User: How can a small helical binder cover a site where exposed hydrophobic side chains lie among charges of both signs? The target is a DUF2508 family protein from Holdemanella, possibly one domain of it.

Target sequence: MTEDRAVELINEWLNLAKDVGDMNLNRMEYDEERYNYAMDRMNVIRQKIYEYHGQLFSEAKDINSKIIDSCKKKHGSAAM

Starting minibinder: PSEELENLSPEELEELLKKQMKEDFKVMFELAEKLGRLNEELFREAFVNNFGEEGFKEFMEEIKKKR

Predicted complex (target, then binder):
Amino acid sequence: MTEDRAVELINEWLNLAKDVGDMNLNRMEYDEERYNYAMDRMNVIRQKIYEYHGQLFSEAKDINSKIIDSCKKKHGSAAM
Amino acid sequence: PSEELENLSPEELEELLKKQMKEDFKVMFELAEKLGRLNEELFREAFVNNFGEEGFKEFMEEIKKKR
Repeated sequence: MTEDRAVELINEWLNLAKDVGDMNLNRMEYDEERYNYAMDRMNVIRQKIYEYHGQLFSEAKDINSKIIDSCKKKHGSAAM
Repeated sequence: PSEELENLSPEELEELLKKQMKEDFKVMFELAEKLGRLNEELFREAFVNNFGEEGFKEFMEEIKKKR
């Protein structure tokens, strides 16, 4: 990932966080689709930025892996 | 599994999400500042929308202490 791309993603993340904050404070009409998109997109950006930044990402990766494994178990891939 | 997350009250989930978001703001700030390309106005606006003016002042003081 290039430096220019990282800056673009950071700025996009900040704009999305601004929207989420506005919806949480009821300054903007709540739109479930818009909120879900913002949260999902912010998660994608977080992963890319943490990977670029380096060191803190290992903890975030582990949490994501546990969530994915939980989804697989919920679909009956392993006995619980 | 995901049941532990479903057992959290709405207040507990909100606190967890805010903790994660504040950590994300810190990482975004540090990386953008290291690159010399931090958009200070946008960062402040986004942070204040989520944590308020006093939250922003506290955040910036904490960042300076960890230099």

Reply: It has to bury the nonpolar surface while leaving those charges with water or a partner. All structures and binding effects here come from a predictive model, not from laboratory measurement.

User: What does the swap D24K, in the binder's second helix, do?

Reply: By the model, binding is about as likely as before, so the start remains the working design. D24 forms a salt bridge with target R46 and a hydrogen bond to target Y50. Lysine loses both and puts like charges together. The pose shifts, which may help absorb the cost.

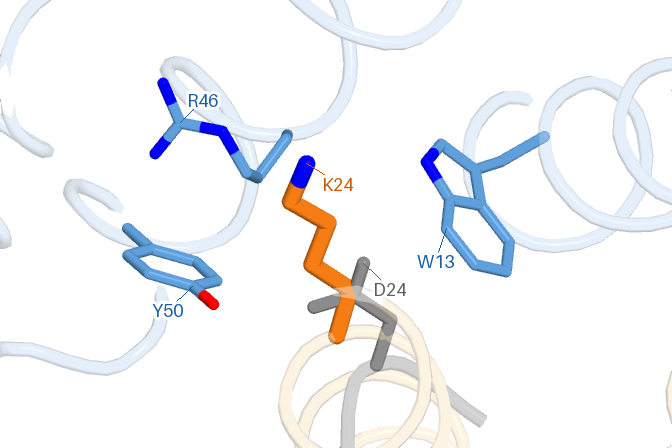
D24K beside target W13, R46 and Y50, with the old side chain gray, the new one orange and target residues blue. Throughout, dashed lines are the polar contacts of just the one model drawn; the description keeps to bonds found in a majority of the models.

User: And L17F, in the same helix?

Reply: This candidate is more likely to bind, by the model, and becomes the working design. Leucine has no steady target contact, whereas phenylalanine rests against target M39, and binder M21 now meets target M42. The larger ring probably extends the buried nonpolar surface.

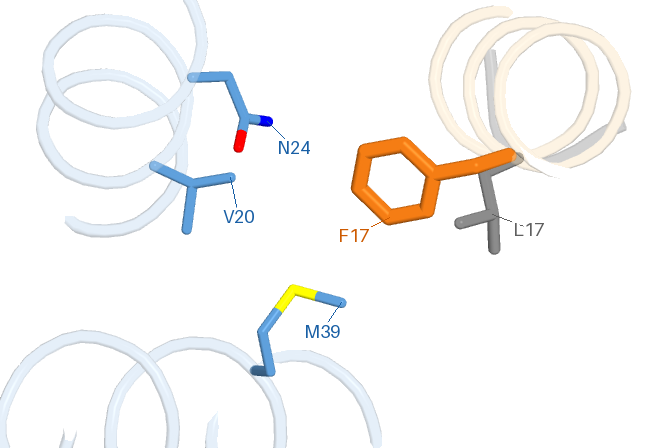
L17F near target V20, N24 and M39, with the old binder overlaid on the new pose.

User: What about F25W with A46Q, in helices two and three?

Reply: The model makes binding less likely, so neither is kept. Tryptophan holds target W13 but loses L14, while glutamine keeps target L14 and trades K18 for A17. Extra bulk may disturb the fit, though either swap could be responsible.

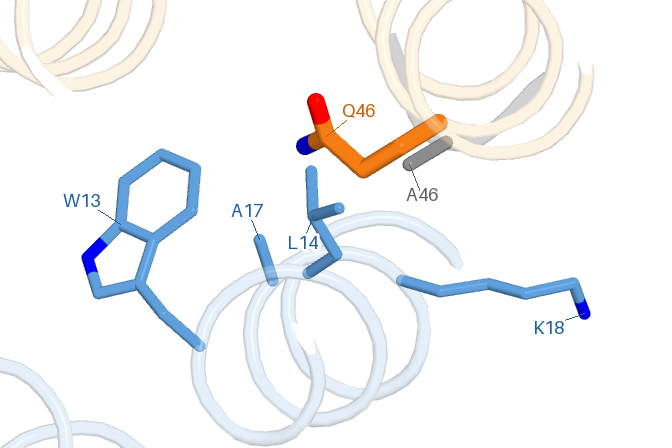
A46Q with target W13, L14, A17 and K18.

User: Suppose helix three takes L42E and A46G.

Reply: That candidate is less likely to bind, by the model, and is dropped. L42 lies against target N11, L14 and N15; glutamate exchanges all that for a salt bridge to target K18. Glycine loses alanine's contact with target L14 and generally destabilizes helices. The new charge pair apparently cannot compensate.

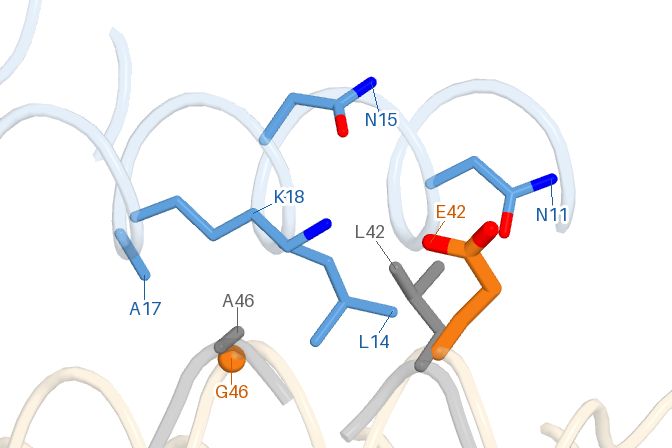
L42E and A46G among target N11, L14, N15 and K18.

User: How do E3G, in helix one, and F25R fare?

Reply: Together they lower the predicted chance of binding and are discarded. Binder position 3 has no lasting target contact either way. Arginine keeps target W13 but loses L14, and brings charge to a nonpolar patch. That is a plausible cause, although glycine could also loosen its helix.

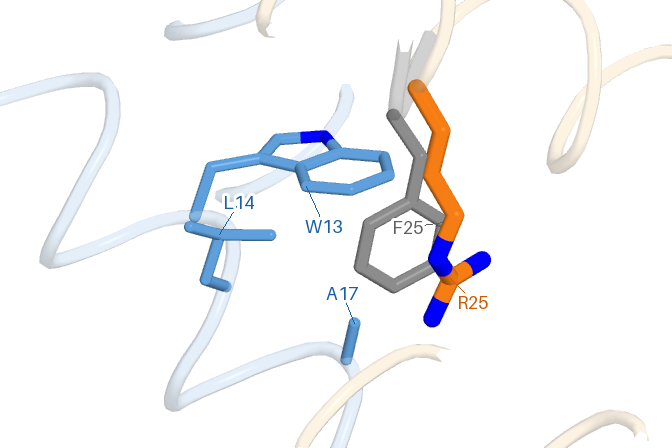
F25R beside target W13, L14 and A17.

User: What about three tyrosines, Q20Y, V27Y and N50Y?

Reply: The modelled likelihood of binding hardly moves, so the working design stays. In helix two, binder Y20 reaches target A60 and I63, and binder Y27 hydrogen-bonds to target H53. In helix three, binder Y50 adds a hydrogen bond to the backbone of target G21. However, binder E45 loses its salt bridge to target K18, so gains and losses may cancel.

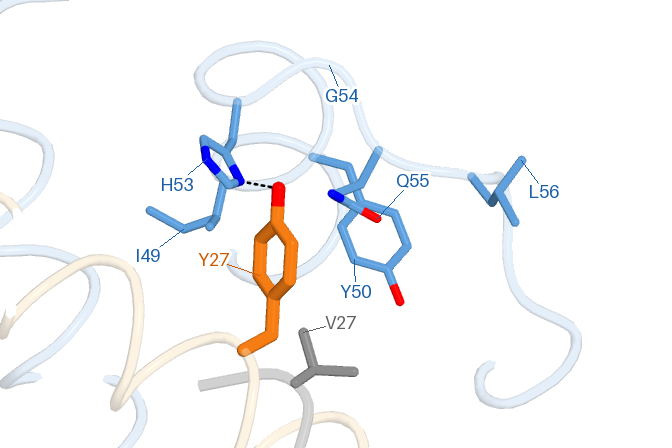
V27Y with target I49, Y50, H53 and Q55.

User: And E3S, L31I and L42M?

Reply: By the model, this candidate is about equally likely to bind, and it is not adopted. Serine makes no steady contact. Isoleucine, in helix two, keeps target I10, Y52 and H53 but loses I49; methionine keeps target N11 and L14 but loses N15. These similar hydrophobic side chains seem to preserve enough packing.

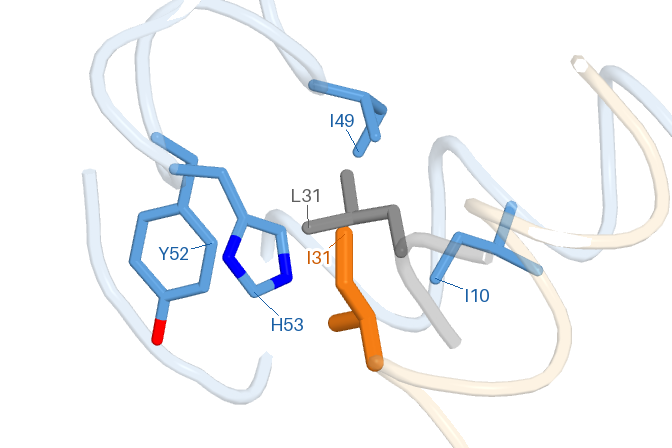
L31I among target I10, I49, Y52 and H53.

User: What happens with F17L, M21E and R37N?

Reply: Binding becomes less likely in the model, so all three are set aside. Leucine touches target I67 instead of M39. Glutamate loses methionine's packing against target M42 and only grazes W13. In the binder's loop, asparagine keeps target V7 but forfeits arginine's salt bridges to target E3 and D4. Any of these losses could matter.

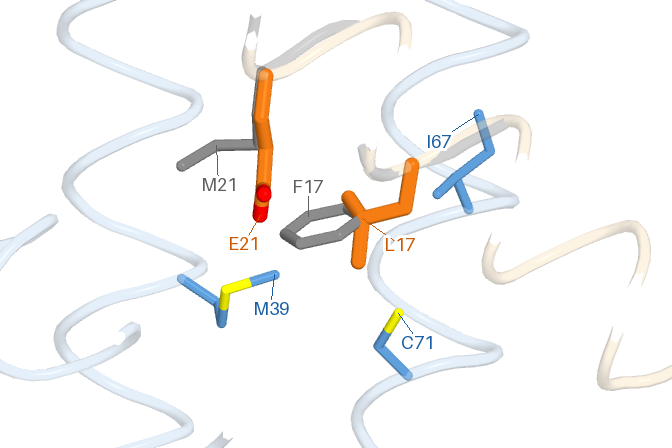
F17L and M21E near target M39, I67 and C71, with the old binder overlaid on the new pose.

User: How about L31F, L35I and L42F?

Reply: The model rates this candidate less likely to bind, and it is dropped. Binder positions 35 and 42 keep their partners, while F31 trades target I49 for A6. Binder M21 loses its packing and binder R37 one salt bridge, but that also happens in the neutral L31I candidate, so the contacts offer no clear explanation.

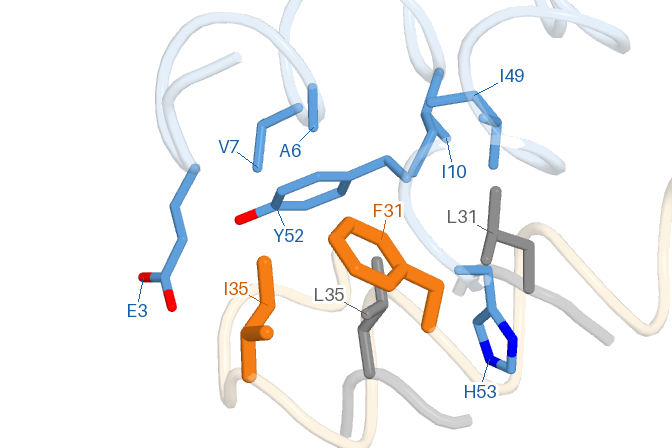
L31F and L35I with target E3, A6, I10, I49, Y52 and H53.

User: What if F25W comes with A32I and L42M?

Reply: Predicted binding is less likely, and the working design stands. Tryptophan covers target W13, L14 and A17, isoleucine meets target I10 as alanine does, and methionine loses target N15. Since L42M also appears in a neutral candidate, crowding by the two larger helix-two residues is a reasonable guess.

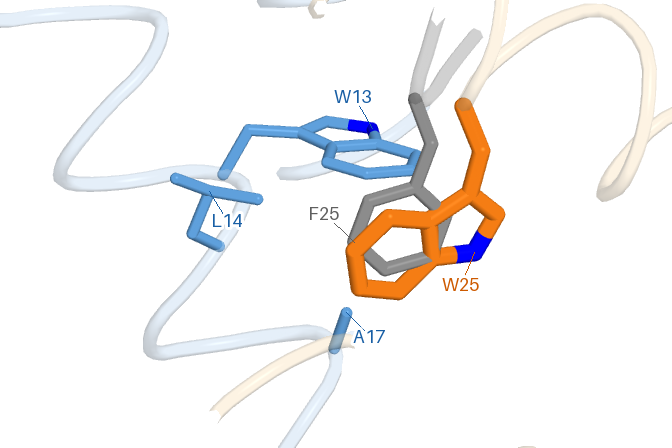
F25W beside target W13, L14 and A17.

User: And E45W alone, in helix three?

Reply: It makes little difference to the modelled chance of binding and is not kept. Tryptophan still leans on target K18 without glutamate's salt bridge, suggesting that this charge pair is replaceable.

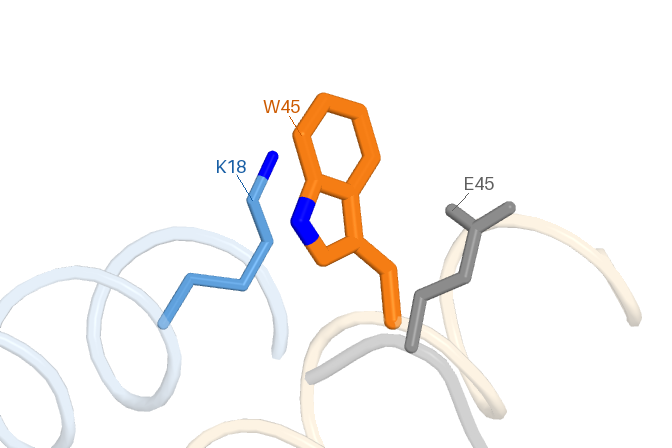
E45W next to target K18.

User: What does L35V do, late in helix two?

Reply: The candidate is about as likely to bind, by the model, so leucine stays. Both side chains touch target E3, a contact that apparently does not need leucine's extra length.

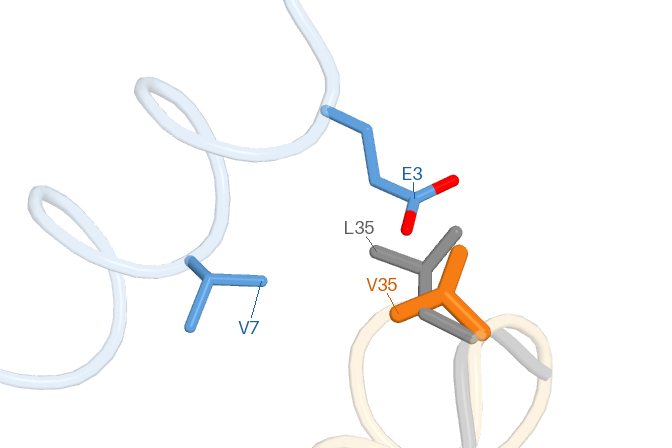
L35V near target E3 and V7, with the old binder overlaid on the new pose.

User: How does E45D fare?

Reply: The prediction is essentially level, and glutamate remains. The shorter aspartate touches target K18 but loses the salt bridge, again suggesting that this bridge contributes little.

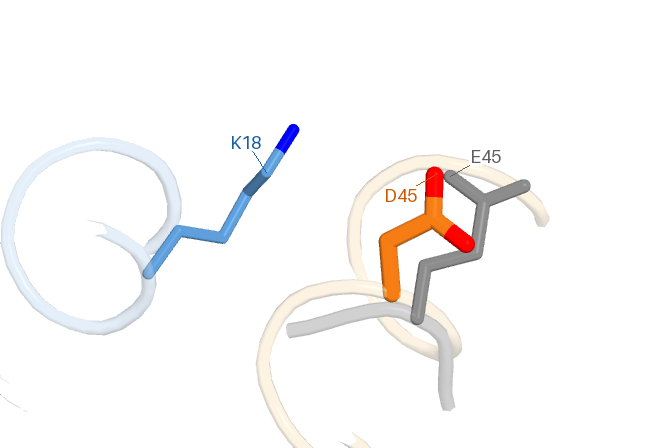
E45D next to target K18.

User: And F43Y, also in helix three?

Reply: By the model, binding is neither more nor less likely, so phenylalanine stays. Either ring sits against target L14, and the added hydroxyl finds no target partner.

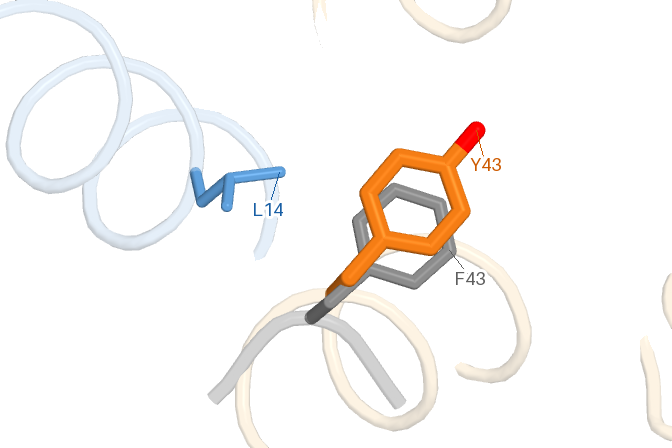
F43Y beside target L14.

User: What about E23K with N49R, in helices two and three?

Reply: This pair makes binding more likely, by the model, and joins the working design. Lysine settles against target Y50, which glutamate only brushes. Arginine turns a hydrogen bond with target D22 into a salt bridge and keeps the backbone bond to target R27, although it loses one to target K18 and approaches that residue's positive charge. Pairing with D22 may outweigh this, but neither swap is tested alone.

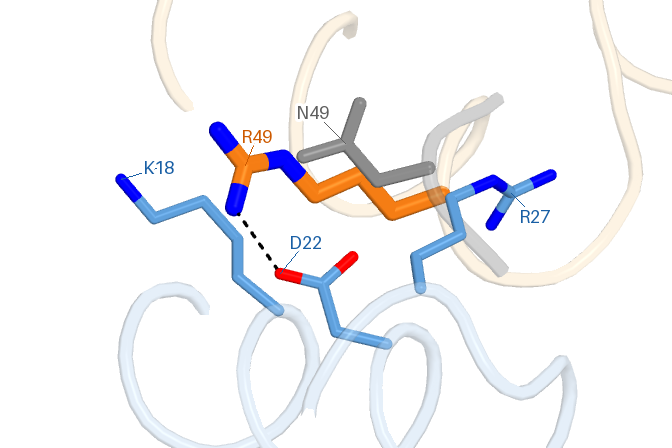
N49R with target K18, D22 and R27.

User: Suppose the swaps are F25T and L42Q.

Reply: The resulting candidate is less likely to bind, by the model, and is discarded. Threonine keeps target W13 but loses L14; glutamine keeps target N11 and L14 but loses N15 and K18. More polar side chains probably cover this patch less well.

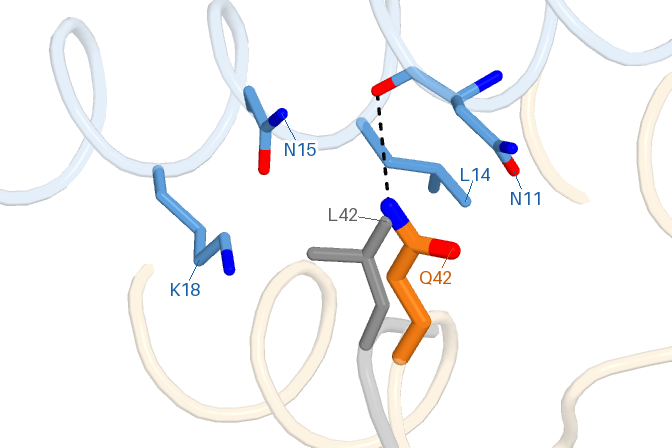
L42Q among target N11, L14, N15 and K18.

User: And L16F, in helix two, with E45L?

Reply: The modelled chance of binding falls, so neither carries forward. Binder position 16 still touches target I63, but binder L5 and F17 lose it, perhaps displaced by the new ring. Leucine gives up the salt bridge to target K18, yet E45W and E45D tolerate that loss, so it is unlikely to be the whole cause.

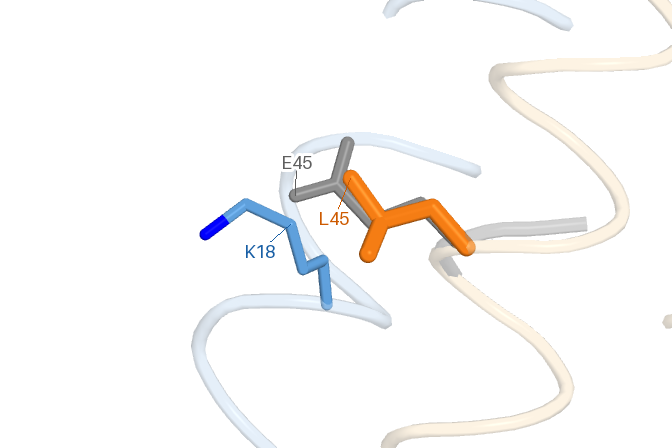
E45L next to target K18.

User: What does K57E do, in helix four?

Reply: It leaves binding about as likely in the model and is not adopted. Neither side chain has a steady target contact, which probably explains why reversing the charge matters little.

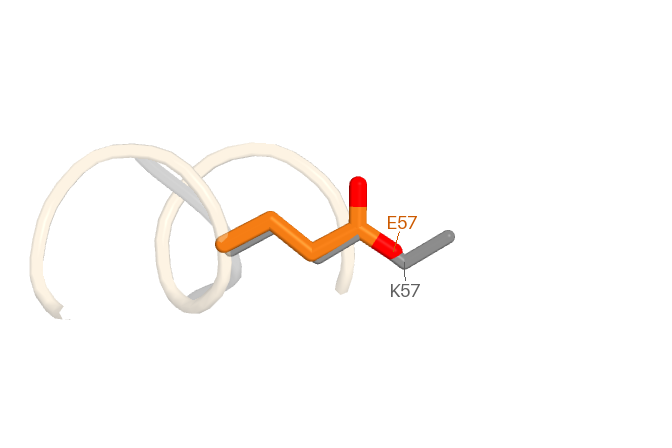
K57E, with no target residue near enough to draw.

User: How about P1S, E40V and E61K?

Reply: By the model, this candidate is more likely to bind, and it becomes the working design. Serine at the binder's N terminus only skims target E59, while binder positions 40 and 61, in helices three and four, have no steady target contact before or after. The contacts do not explain the gain.

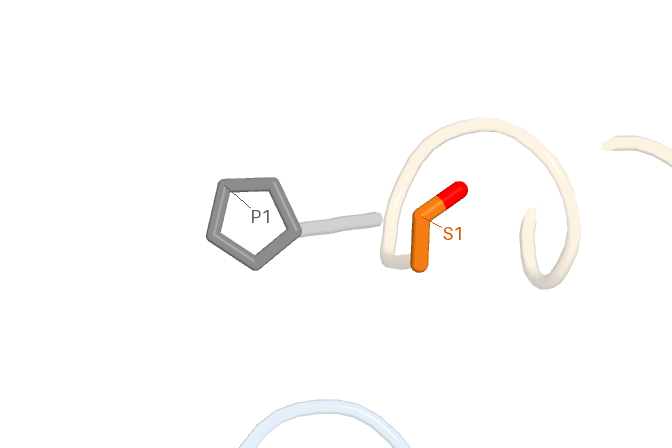
P1S, with the old binder overlaid on the new pose and no target residue near enough to draw.

User: Which design is best overall?

Reply: The one carrying P1S, L17F, E23K, E40V, N49R and E61K. By the model, it is far more likely to bind than the start, and its interface is predicted with confidence.

Final sequence: SSEELENLSPEELEELFKKQMKKDFKVMFELAEKLGRLNVELFREAFVRNFGEEGFKEFMKEIKKKR

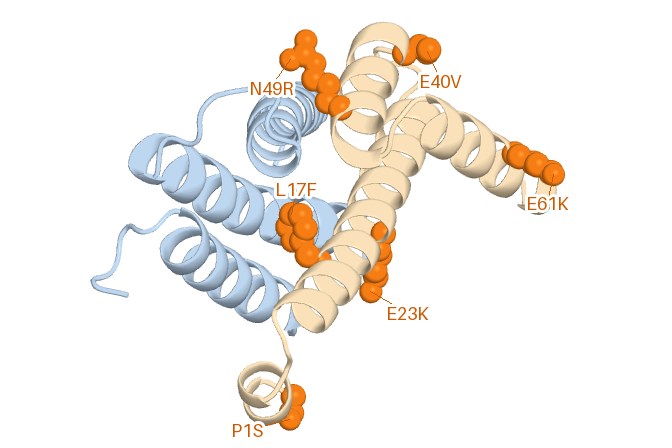
The final complex, with the target pale blue, the binder pale orange and side chains that differ from the start as orange spheres.

User: So what does this target want from a binder?

Reply: The predictions favor a broad hydrophobic face. Binder M21, F25, M28 and L31 cover the patch around target I10, W13, M42 and I49, while binder L42, F43 and a small A46 surround target L14. Phenylalanine at binder position 17, reaching target M39, is the only gain traced to a single swap.

At the rim, the favored design sets binder R37 against target E3 and D4, and binder R49 against target D22, though neither arginine's contribution is isolated. The salt bridges from binder D24 and E45 appear replaceable.

The predictions disfavor candidates that replace binder F25, put glutamate or glutamine at 42, or enlarge several packed side chains together. Those warnings all rest on combined swaps, but they point toward keeping the center nonpolar and closely fitted, with complementary charges around it.